Reshaping a minibinder against interleukin-17C

On interleukin-17C from the fish Astyanax mexicanus, helices, loops and strands came together in a surface bearing both hydrophobic and charged side chains. A helical minibinder of 72 residues covered this surface. All structures and outcomes below were computed, not measured, and real binding may differ.

Target sequence: MWSSLLHGVFLLLFASRAALCEGRLISCLTEDKLVKRVERLLAHSGVIATAERIAEGAADERSCLEFTRRHHSTEIRERSLSPWSVSEKPSGLDMFPETYTEAKCLCTGCIINGTQSNDYNSVPVMRSMMFLKKVLCEIQSDSKPKYSLQIEYKTVQVGCTCVVPSTQ

Starting binder: GKLIIIIIIINIIADLIMAEARQRMQQRRQYYQQRREQGEDPEEADVREEMENLMDNHEARKKIELVIKILL

Here is the predicted structure of the unmutated complex.
Amino acid sequence: MWSSLLHGVFLLLFASRAALCEGRLISCLTEDKLVKRVERLLAHSGVIATAERIAEGAADERSCLEFTRRHHSTEIRERSLSPWSVSEKPSGLDMFPETYTEAKCLCTGCIINGTQSNDYNSVPVMRSMMFLKKVLCEIQSDSKPKYSLQIEYKTVQVGCTCVVPSTQ
Amino acid sequence: GKLIIIIIIINIIADLIMAEARQRMQQRRQYYQQRREQGEDPEEADVREEMENLMDNHEARKKIELVIKILL
């Protein structure tokens, strides 16, 4: 009785992932089945981070000064008073989607009348984005290894906005 | 000693957290089965149920991790 309680605590702490996988929804799956499950979740869910296709020139390394004369772009990120570039970043080992789009502010101030004004600040706009992580199930498999999914959130910069300076 | 007592408390709290998560998942299973019987697209219902279960699992794991960090 006493050793069962102590072992129960440790087993519960180590097996919490496996217990939820066994009994509920994301059971332990072979890798092939897991990947198909992920593809379905990514295709039908609007809350999981997306690796949207970056338009041509989206991974632009242009500086803030190059953006002070932007007259021909249809991209909101290039027409903003606080312009930003976008790039694809790896999500991490065993993470889905495998890449995601992240923004980076190009200016420290804001573009006013074609010039950068330091009376205003370009500040990042952040969002918490949901990712899925492949994890090994705690199993005694004598065949192919089996996996399940966990949710992880990452804070991702999705754009920039122009703000008045804060006061202390 | 105090370590054994802390581990027992963690186990009790973890058991309560897991029991709540299992109850929510069972209620969700019944809800989505009812929706399928009422004509909802089975694939869309399956995806919603899976996502909600993943979220419940995530919340349970976060609660247990917090309890461990606080008590140990």
């Amino acid at each position: 009785m006493w050793s069962s309680l102590l072992h129960g605590v440790f087993l519960l702490l180590f097996a919490s992932r496996a217990a939820l996988c066994e009994g509920r929804l994301i059971s332990c799956l072979t890798e092939d089945k897991l990947v198909k499950r992920v593809e379905r979740l990514l295709a039908h869910s609007g809350v999981i981070a997306t690796a949207e296709r970056i338009a041509e020139g989206a991974a632009d390394e242009r500086s803030c000064l190059e953006f002070t004369r932007r007259h021909h772009s249809t991209e909101i990120r290039e027409r903003s008073l606080s312009p930003w570039s976008v790039s694809e970043k790896p999500s991490g080992l065993d993470m889905f989607p495998e890449t995601y789009t992240e923004a980076k502010c190009l200016c420290t101030g804001c573009i006013i009348n074609g010039t950068q004004s330091n009376d205003y600040n370009s500040v990042p706009v952040m969002r918490s984005m949901m990712f899925l992580k492949k994890v090994l199930c705690e199993i005694q498999s004598d065949s192919k290894p089996k996996y399940s999914l966990q949710i992880e959130y990452k804070t991702v910069q999705v754009g920039c906005t122009c703000v008045v300076p804060s006061t202390q | 000693g105090k370590l054994i007592i802390i581990i027992i408390i963690i186990n009790i709290i973890a058991d309560l957290i897991m029991a709540e998560a299992r109850q929510r998942m069972q209620q969700r299973r019944q809800y989505y089965q009812q929706r399928r019987e009422q004509g909802e697209d089975p694939e869309e219902a399956d995806v919603r149920e899976e996502m909600e279960n993943l979220m419940d699992n995530h919340e349970a794991r976060k609660k247990i991790e917090l309890v461990i960090k606080i008590l140990l």

Each variant was made from, and compared with, the working design, meaning the best binder up to that point. Mutations were always in the binder.

The first variant, E43M/E50Q/R61V, altered three charged residues of the second helix. E43 had rested against target R40, E50 had formed salt bridges with target R37 and R40, and R61 had hydrogen-bonded to target Q150. Predicted affinity decreased sharply, and no reliable complex emerged. Glutamine lacks the charge needed for a salt bridge, a plausible cause, although any of the three mutations could have contributed.

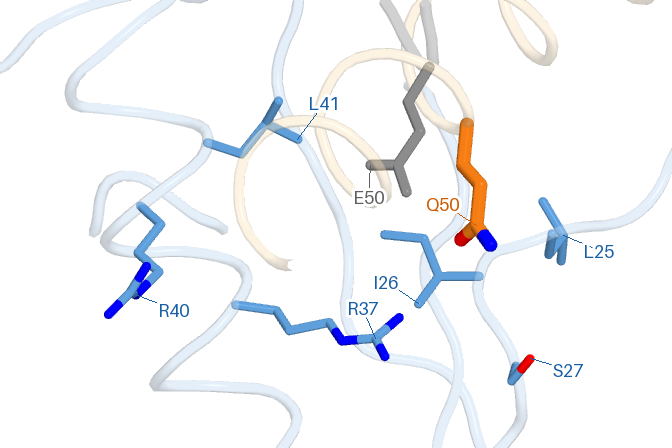
E50Q near target R37, R40 and L41, with the old side chain in gray, the new one in orange and target residues in blue. In every panel, a dashed line is a polar contact in that particular model; the discussion ignores those that don't recur across predictions.

In I7V/N11F/L54Y, the original I7 had touched target F10, N11 had grazed target L12, and L54 had nestled among target I26, L149 and I151. The calculation strongly disfavored this variant and could not place it with confidence. A bulky, hydroxyl-bearing tyrosine may have fitted poorly in the aliphatic pocket around L54.

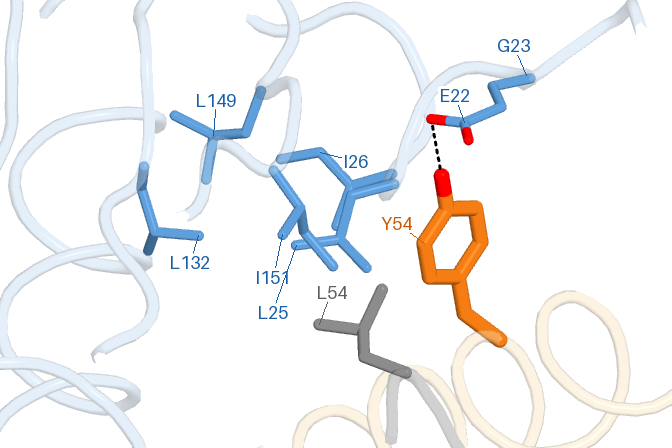
L54Y among target I26, L132, L149 and I151.

I64M replaced an isoleucine that had no consistent partner on the target. The ranking was essentially unchanged. The binder shifted, M64 reached target F14, and binder N57 met target I26, showing that added contacts need not bring a predicted gain.

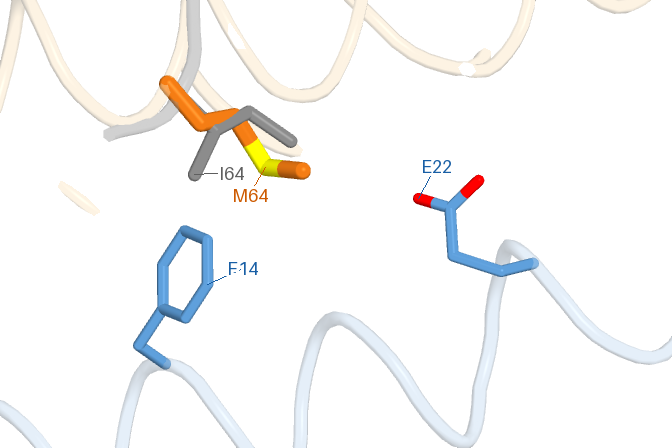
I64M near target F14 and E22, with the old binder laid onto the new pose.

I4W/N11P/E49R involved peripheral residues: I4 and N11 had brushed target L6 and L12, while E49 had no steady partner. This variant ranked worse. Neither W4 nor R49 engaged the target, and P11 only skimmed target R17, though binder N57 gained contact with target I26. Proline cannot donate a backbone hydrogen bond and may have disturbed the first helix.

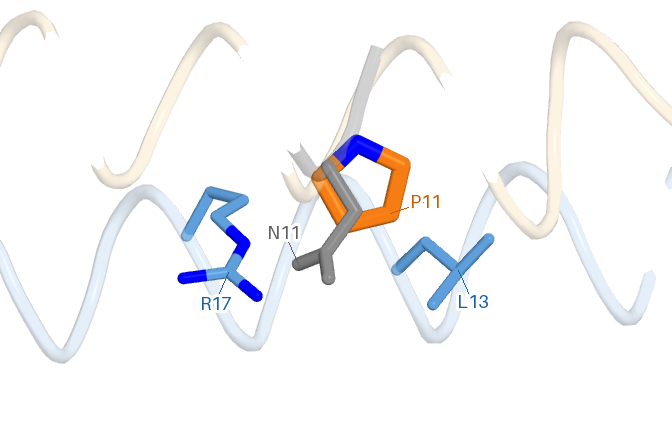
N11P near target L13 and R17, with the old binder laid onto the new pose.

E43A/E49K/E50V replaced the two glutamates facing target R37 and R40, along with the unengaged E49. It was predicted to impair binding severely, and no dependable pose was found. Removing three negative charges and adding a positive one probably left the helix poorly matched to the arginines.

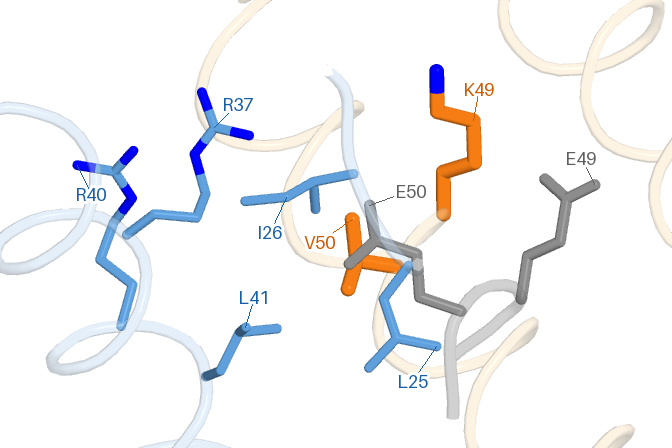
E50V and E49K near target R37, R40 and L41.

A14I enlarged a first-helix residue that made no lasting contact with the target. Predicted affinity stayed about level. The isoleucine found no partner either, so its extra hydrophobic surface apparently went unused.

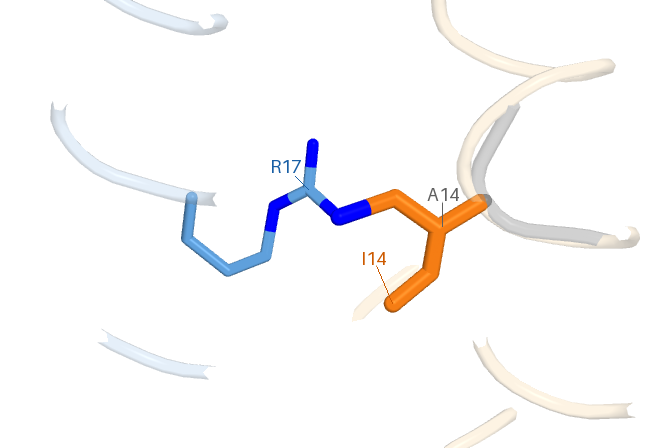
A14I near target R17, with the old binder laid onto the new pose.

R22M/E43V/E50K removed an arginine lying close to the like-charged target R24, together with the glutamates beside target R37 and R40. The variant ranked far worse and yielded no trustworthy complex. Any relief of repulsion at position 22 was presumably outweighed by losing the acids and placing a lysine near the arginines.

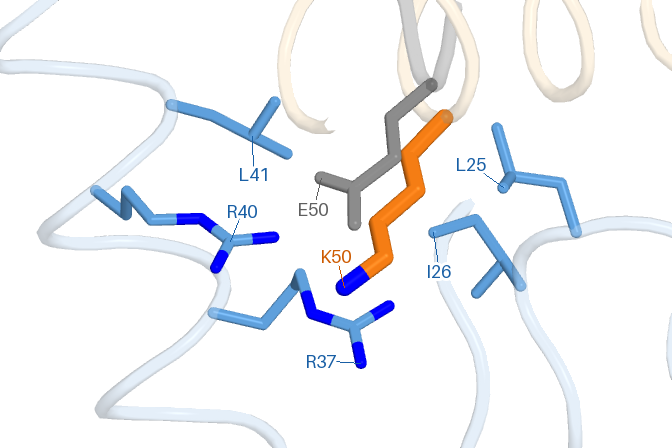
E50K near target R37, R40 and L41, with the variant laid onto the earlier design's pose.

E49N/R61P changed the unpartnered E49 and the arginine that hydrogen-bonded to target Q150. The calculation disfavored it. The binder moved, bringing its N57 against target I26, but neither new residue held a contact. The lost hydrogen bond and a proline within the second helix were both plausible costs.

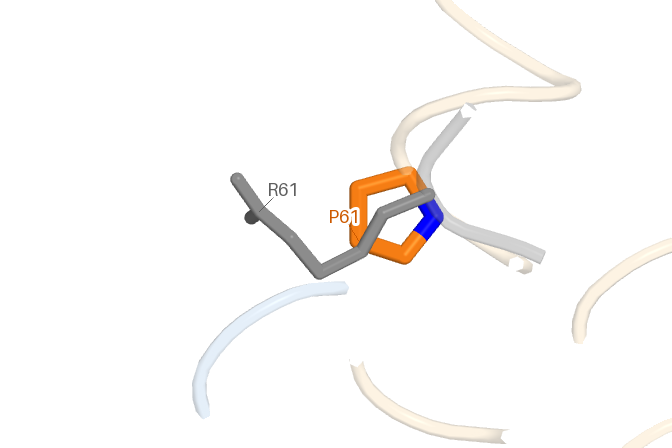
R61P, with the old binder laid onto the new pose and no target residue close enough to be drawn.

For I4E/R22W/D46K, the old contacts were light touches from I4 to target L6 and from D46 to target R40, plus R22 against target R24. The calculation showed no clear preference. In a shifted pose, E4 met target H7 and W22 lay on target L25, while K46 sat near the positive target R40. One like-charge pairing had been traded for another, and the effects may have canceled.

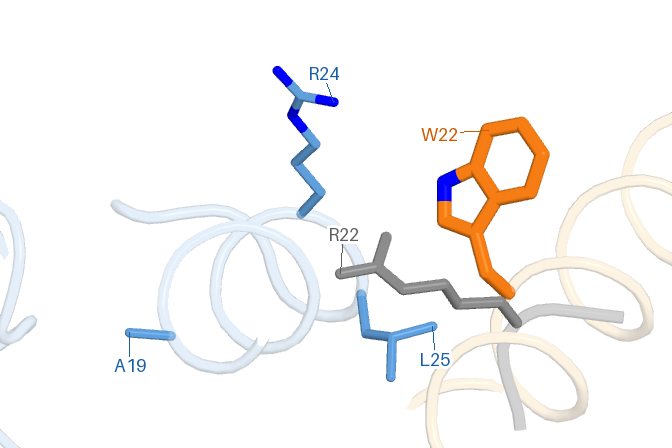
R22W near target A19, R24 and L25.

A14G/Q23V/E49K altered three residues without steady target contacts. Predicted affinity fell steeply. The binder shifted so that its I10 met target F10 and F14 and its I64 met target F14, which G14 also grazed, while binder E43 lost target R40. The new residues' own contacts explained little, though glycine may have loosened the helix and lysine made the binder more positive.

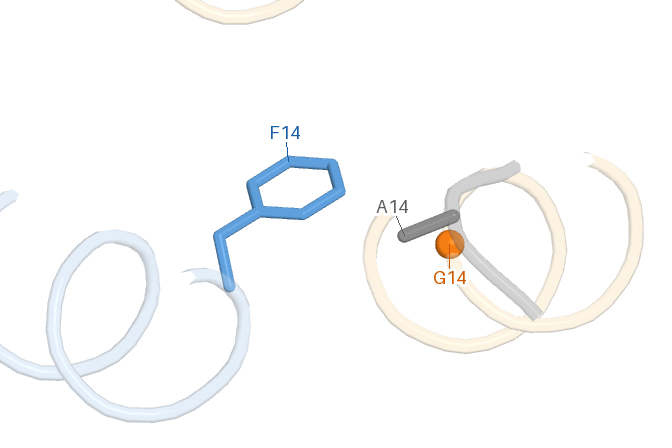
A14G near target F14, with the old binder laid onto the new pose.

H58Y replaced a histidine that lay against target I151 and Y153 and hydrogen-bonded to the I151 backbone. It was predicted to improve binding and became the working design. Tyrosine kept both neighbors but not the hydrogen bond. As the pose adjusted, binder R61 bonded to that backbone instead, binder E43 hydrogen-bonded to target H44, and binder N57 touched target I26. The larger ring probably suited this hydrophobic stretch of strand, with the benefit perhaps spread across the repositioned helix.

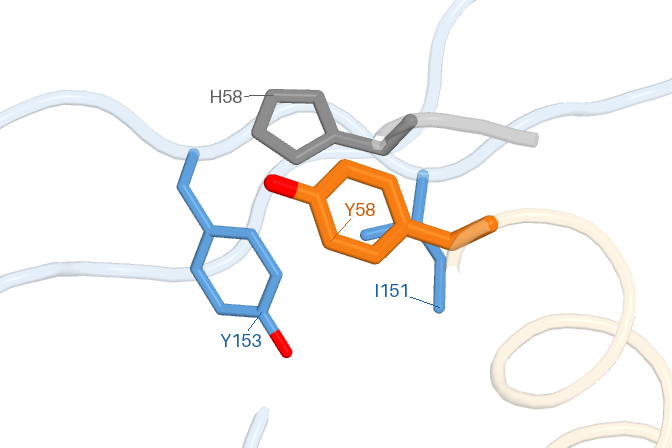
H58Y beside target I151 and Y153.

In L3H/M51F, L3 had only brushed target H7, whereas M51 had been surrounded by target L41, S45, I48 and M130. The variant ranked worse than the tyrosine-bearing design. Binder H3 remained marginal, and F51 reached target V47 and M130 but lost the other neighbors. Contact with target H44 also passed from binder E43 to binder E44. A rigid ring seemed less able than methionine to follow this pocket.

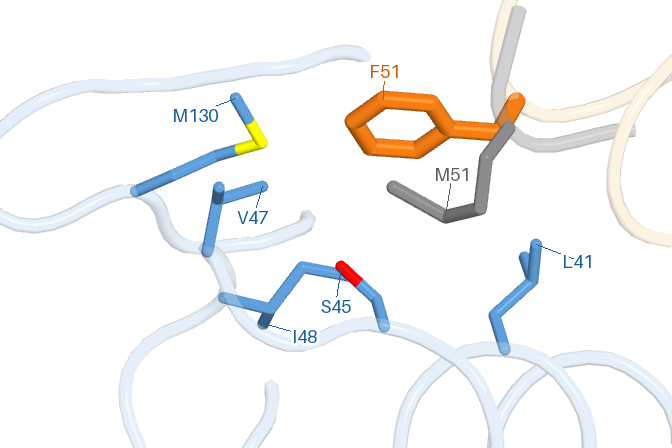
M51F among target L41, S45, V47, I48 and M130.

I7L/N57D changed I7, by then without a steady partner, and N57, which rested on target L25 and I26. The calculation favored the pair, and both were carried forward. L7 lightly touched target F10, D57 kept the same neighbors, and binder M51 lost contact with target S45. These small differences did not explain the gain or show which mutation supplied it.

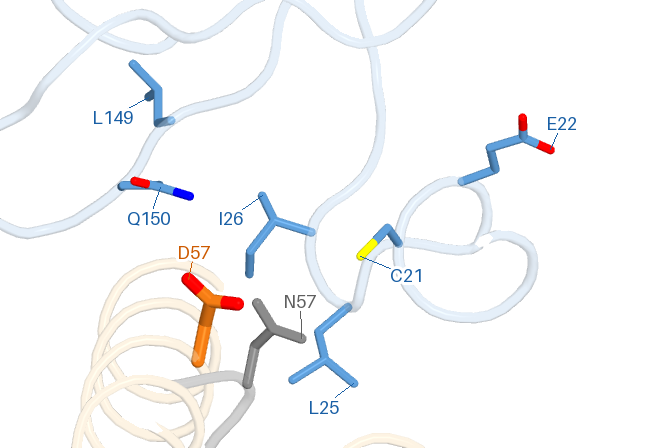
N57D near target L25, I26, L149 and Q150.

E43V/E50Y replaced E43, then against target R40 and H44, and E50, which touched target L41 and formed a salt bridge with target R37. A large decrease in predicted affinity followed, with no credible pose. Since nothing else had changed, at least one of these glutamates evidently mattered, most likely for its charge, although the bulk of tyrosine may have added a penalty.

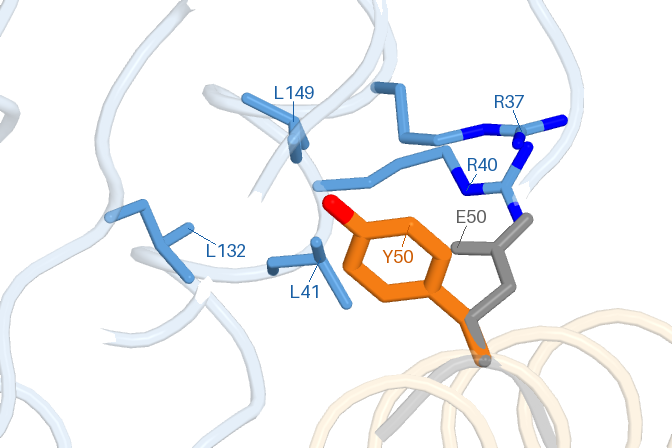
E50Y near target R37, R40 and L41, with the variant laid onto the earlier design's pose.

R22S/M51I/L54M removed an arginine that now touched target L25 and hydrogen-bonded to the target G23 backbone. It also altered M51, against target L41, I48 and M130, and L54, against target I26, L149 and I151. The combination was predicted to impair binding. In the shifted complex, S22 had no partner and binder A21 left target L25. I51 touched only target L41 and S45, while M54 exchanged target I26 for L132. Preserving hydrophobic character was apparently not enough, though the lost hydrogen bond may also have counted.

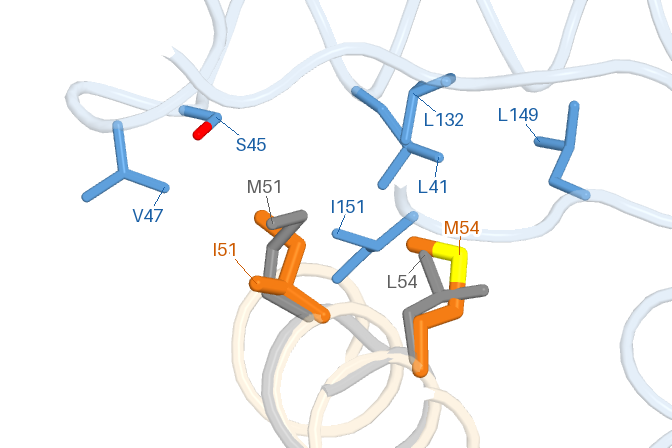
L54M and M51I near target L41, S45, L132, L149 and I151, with the old binder laid onto the new pose.

D46Y/D57E/I68E changed D46, which grazed target R40, D57, which lay on target L25 and I26, and the unengaged I68. Predicted affinity increased, and all three entered the working design. Y46 lay along target R40 and hydrogen-bonded to target R37. E57 kept its neighbors and added a hydrogen bond to target Q150, while E68 stayed free. Binder V47 and M51 also gained contact with target S45. The longer reach at positions 46 and 57 offered a likely explanation, but neither was tested alone.

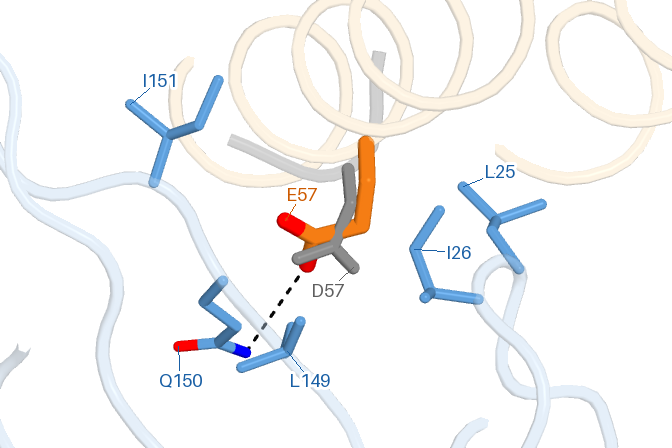
D57E near target L25, I26, Q150 and I151.

A21P replaced an alanine resting on target L25. This single mutation was disfavored by the calculation. Proline kept that contact, but the neighboring binder R22 lost its hydrogen bond to the target G23 backbone, suggesting a local distortion of the helix.

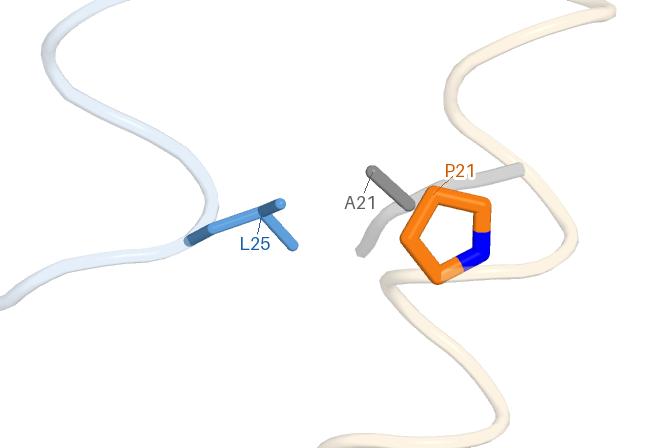
A21P beside target L25.

In I8T/M51L/R61I, I8 had skimmed target L13, and M51 had contacted target L41, S45, I48 and M130. R61 had touched target Q150, bonded to the target I151 backbone and formed a salt bridge with target E152. The variant ranked much worse. T8 had no partner, L51 retained only target L41 and I48, and I61 merely grazed target Q150. Binder M55 picked up target M130, but binder R22 and E57 lost their hydrogen bonds. Isoleucine could not reproduce the polar interactions of arginine, which probably compounded the poorer fit at position 51.

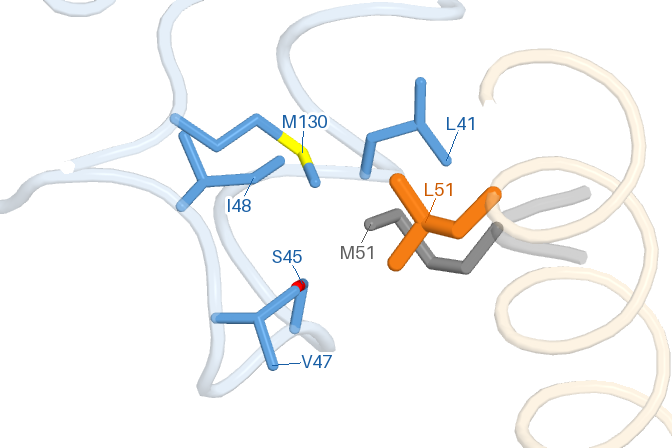
M51L among target L41, S45, V47, I48 and M130.

The best design overall therefore carried I7L/D46Y/N57E/H58Y/I68E. It ranked far better than the starting binder, and its interface was predicted with confidence.

Final binder: GKLIIILIIINIIADLIMAEARQRMQQRRQYYQQRREQGEDPEEAYVREEMENLMDEYEARKKIELVEKILL

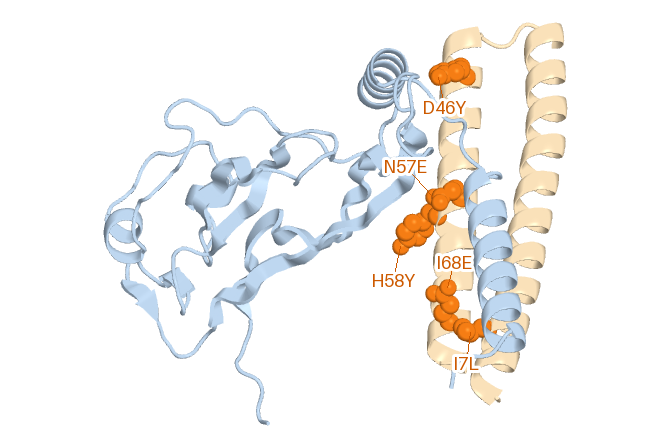
The final complex, with the target in pale blue, the binder in pale orange and side chains differing from the start as orange spheres.

Against this target, the predictions favored a second helix with a hydrophobic center and polar flanks. At the center, flexible M51 fitted among target L41, S45, I48 and M130, L54 among target I26, L149 and I151, and aromatic Y58 against target I151 and Y153, supported by binder V47 and M55. On one flank, acidic E43 and E50 paired with target R40 and R37, and Y46 reached both arginines. On the other, E57 bonded to target Q150, while the long, positive R61 engaged the target I151 backbone and E152. From the first helix, M18, A21, R22 and M25 covered target L25.

The predictions argued most strongly against replacing E43 and E50 together. They also disfavored every variant that introduced a helical proline or replaced M51, L54 or R61, and every one that changed E49 despite its lack of contacts. Most of that evidence came from combined mutations, leaving the contribution of each position uncertain.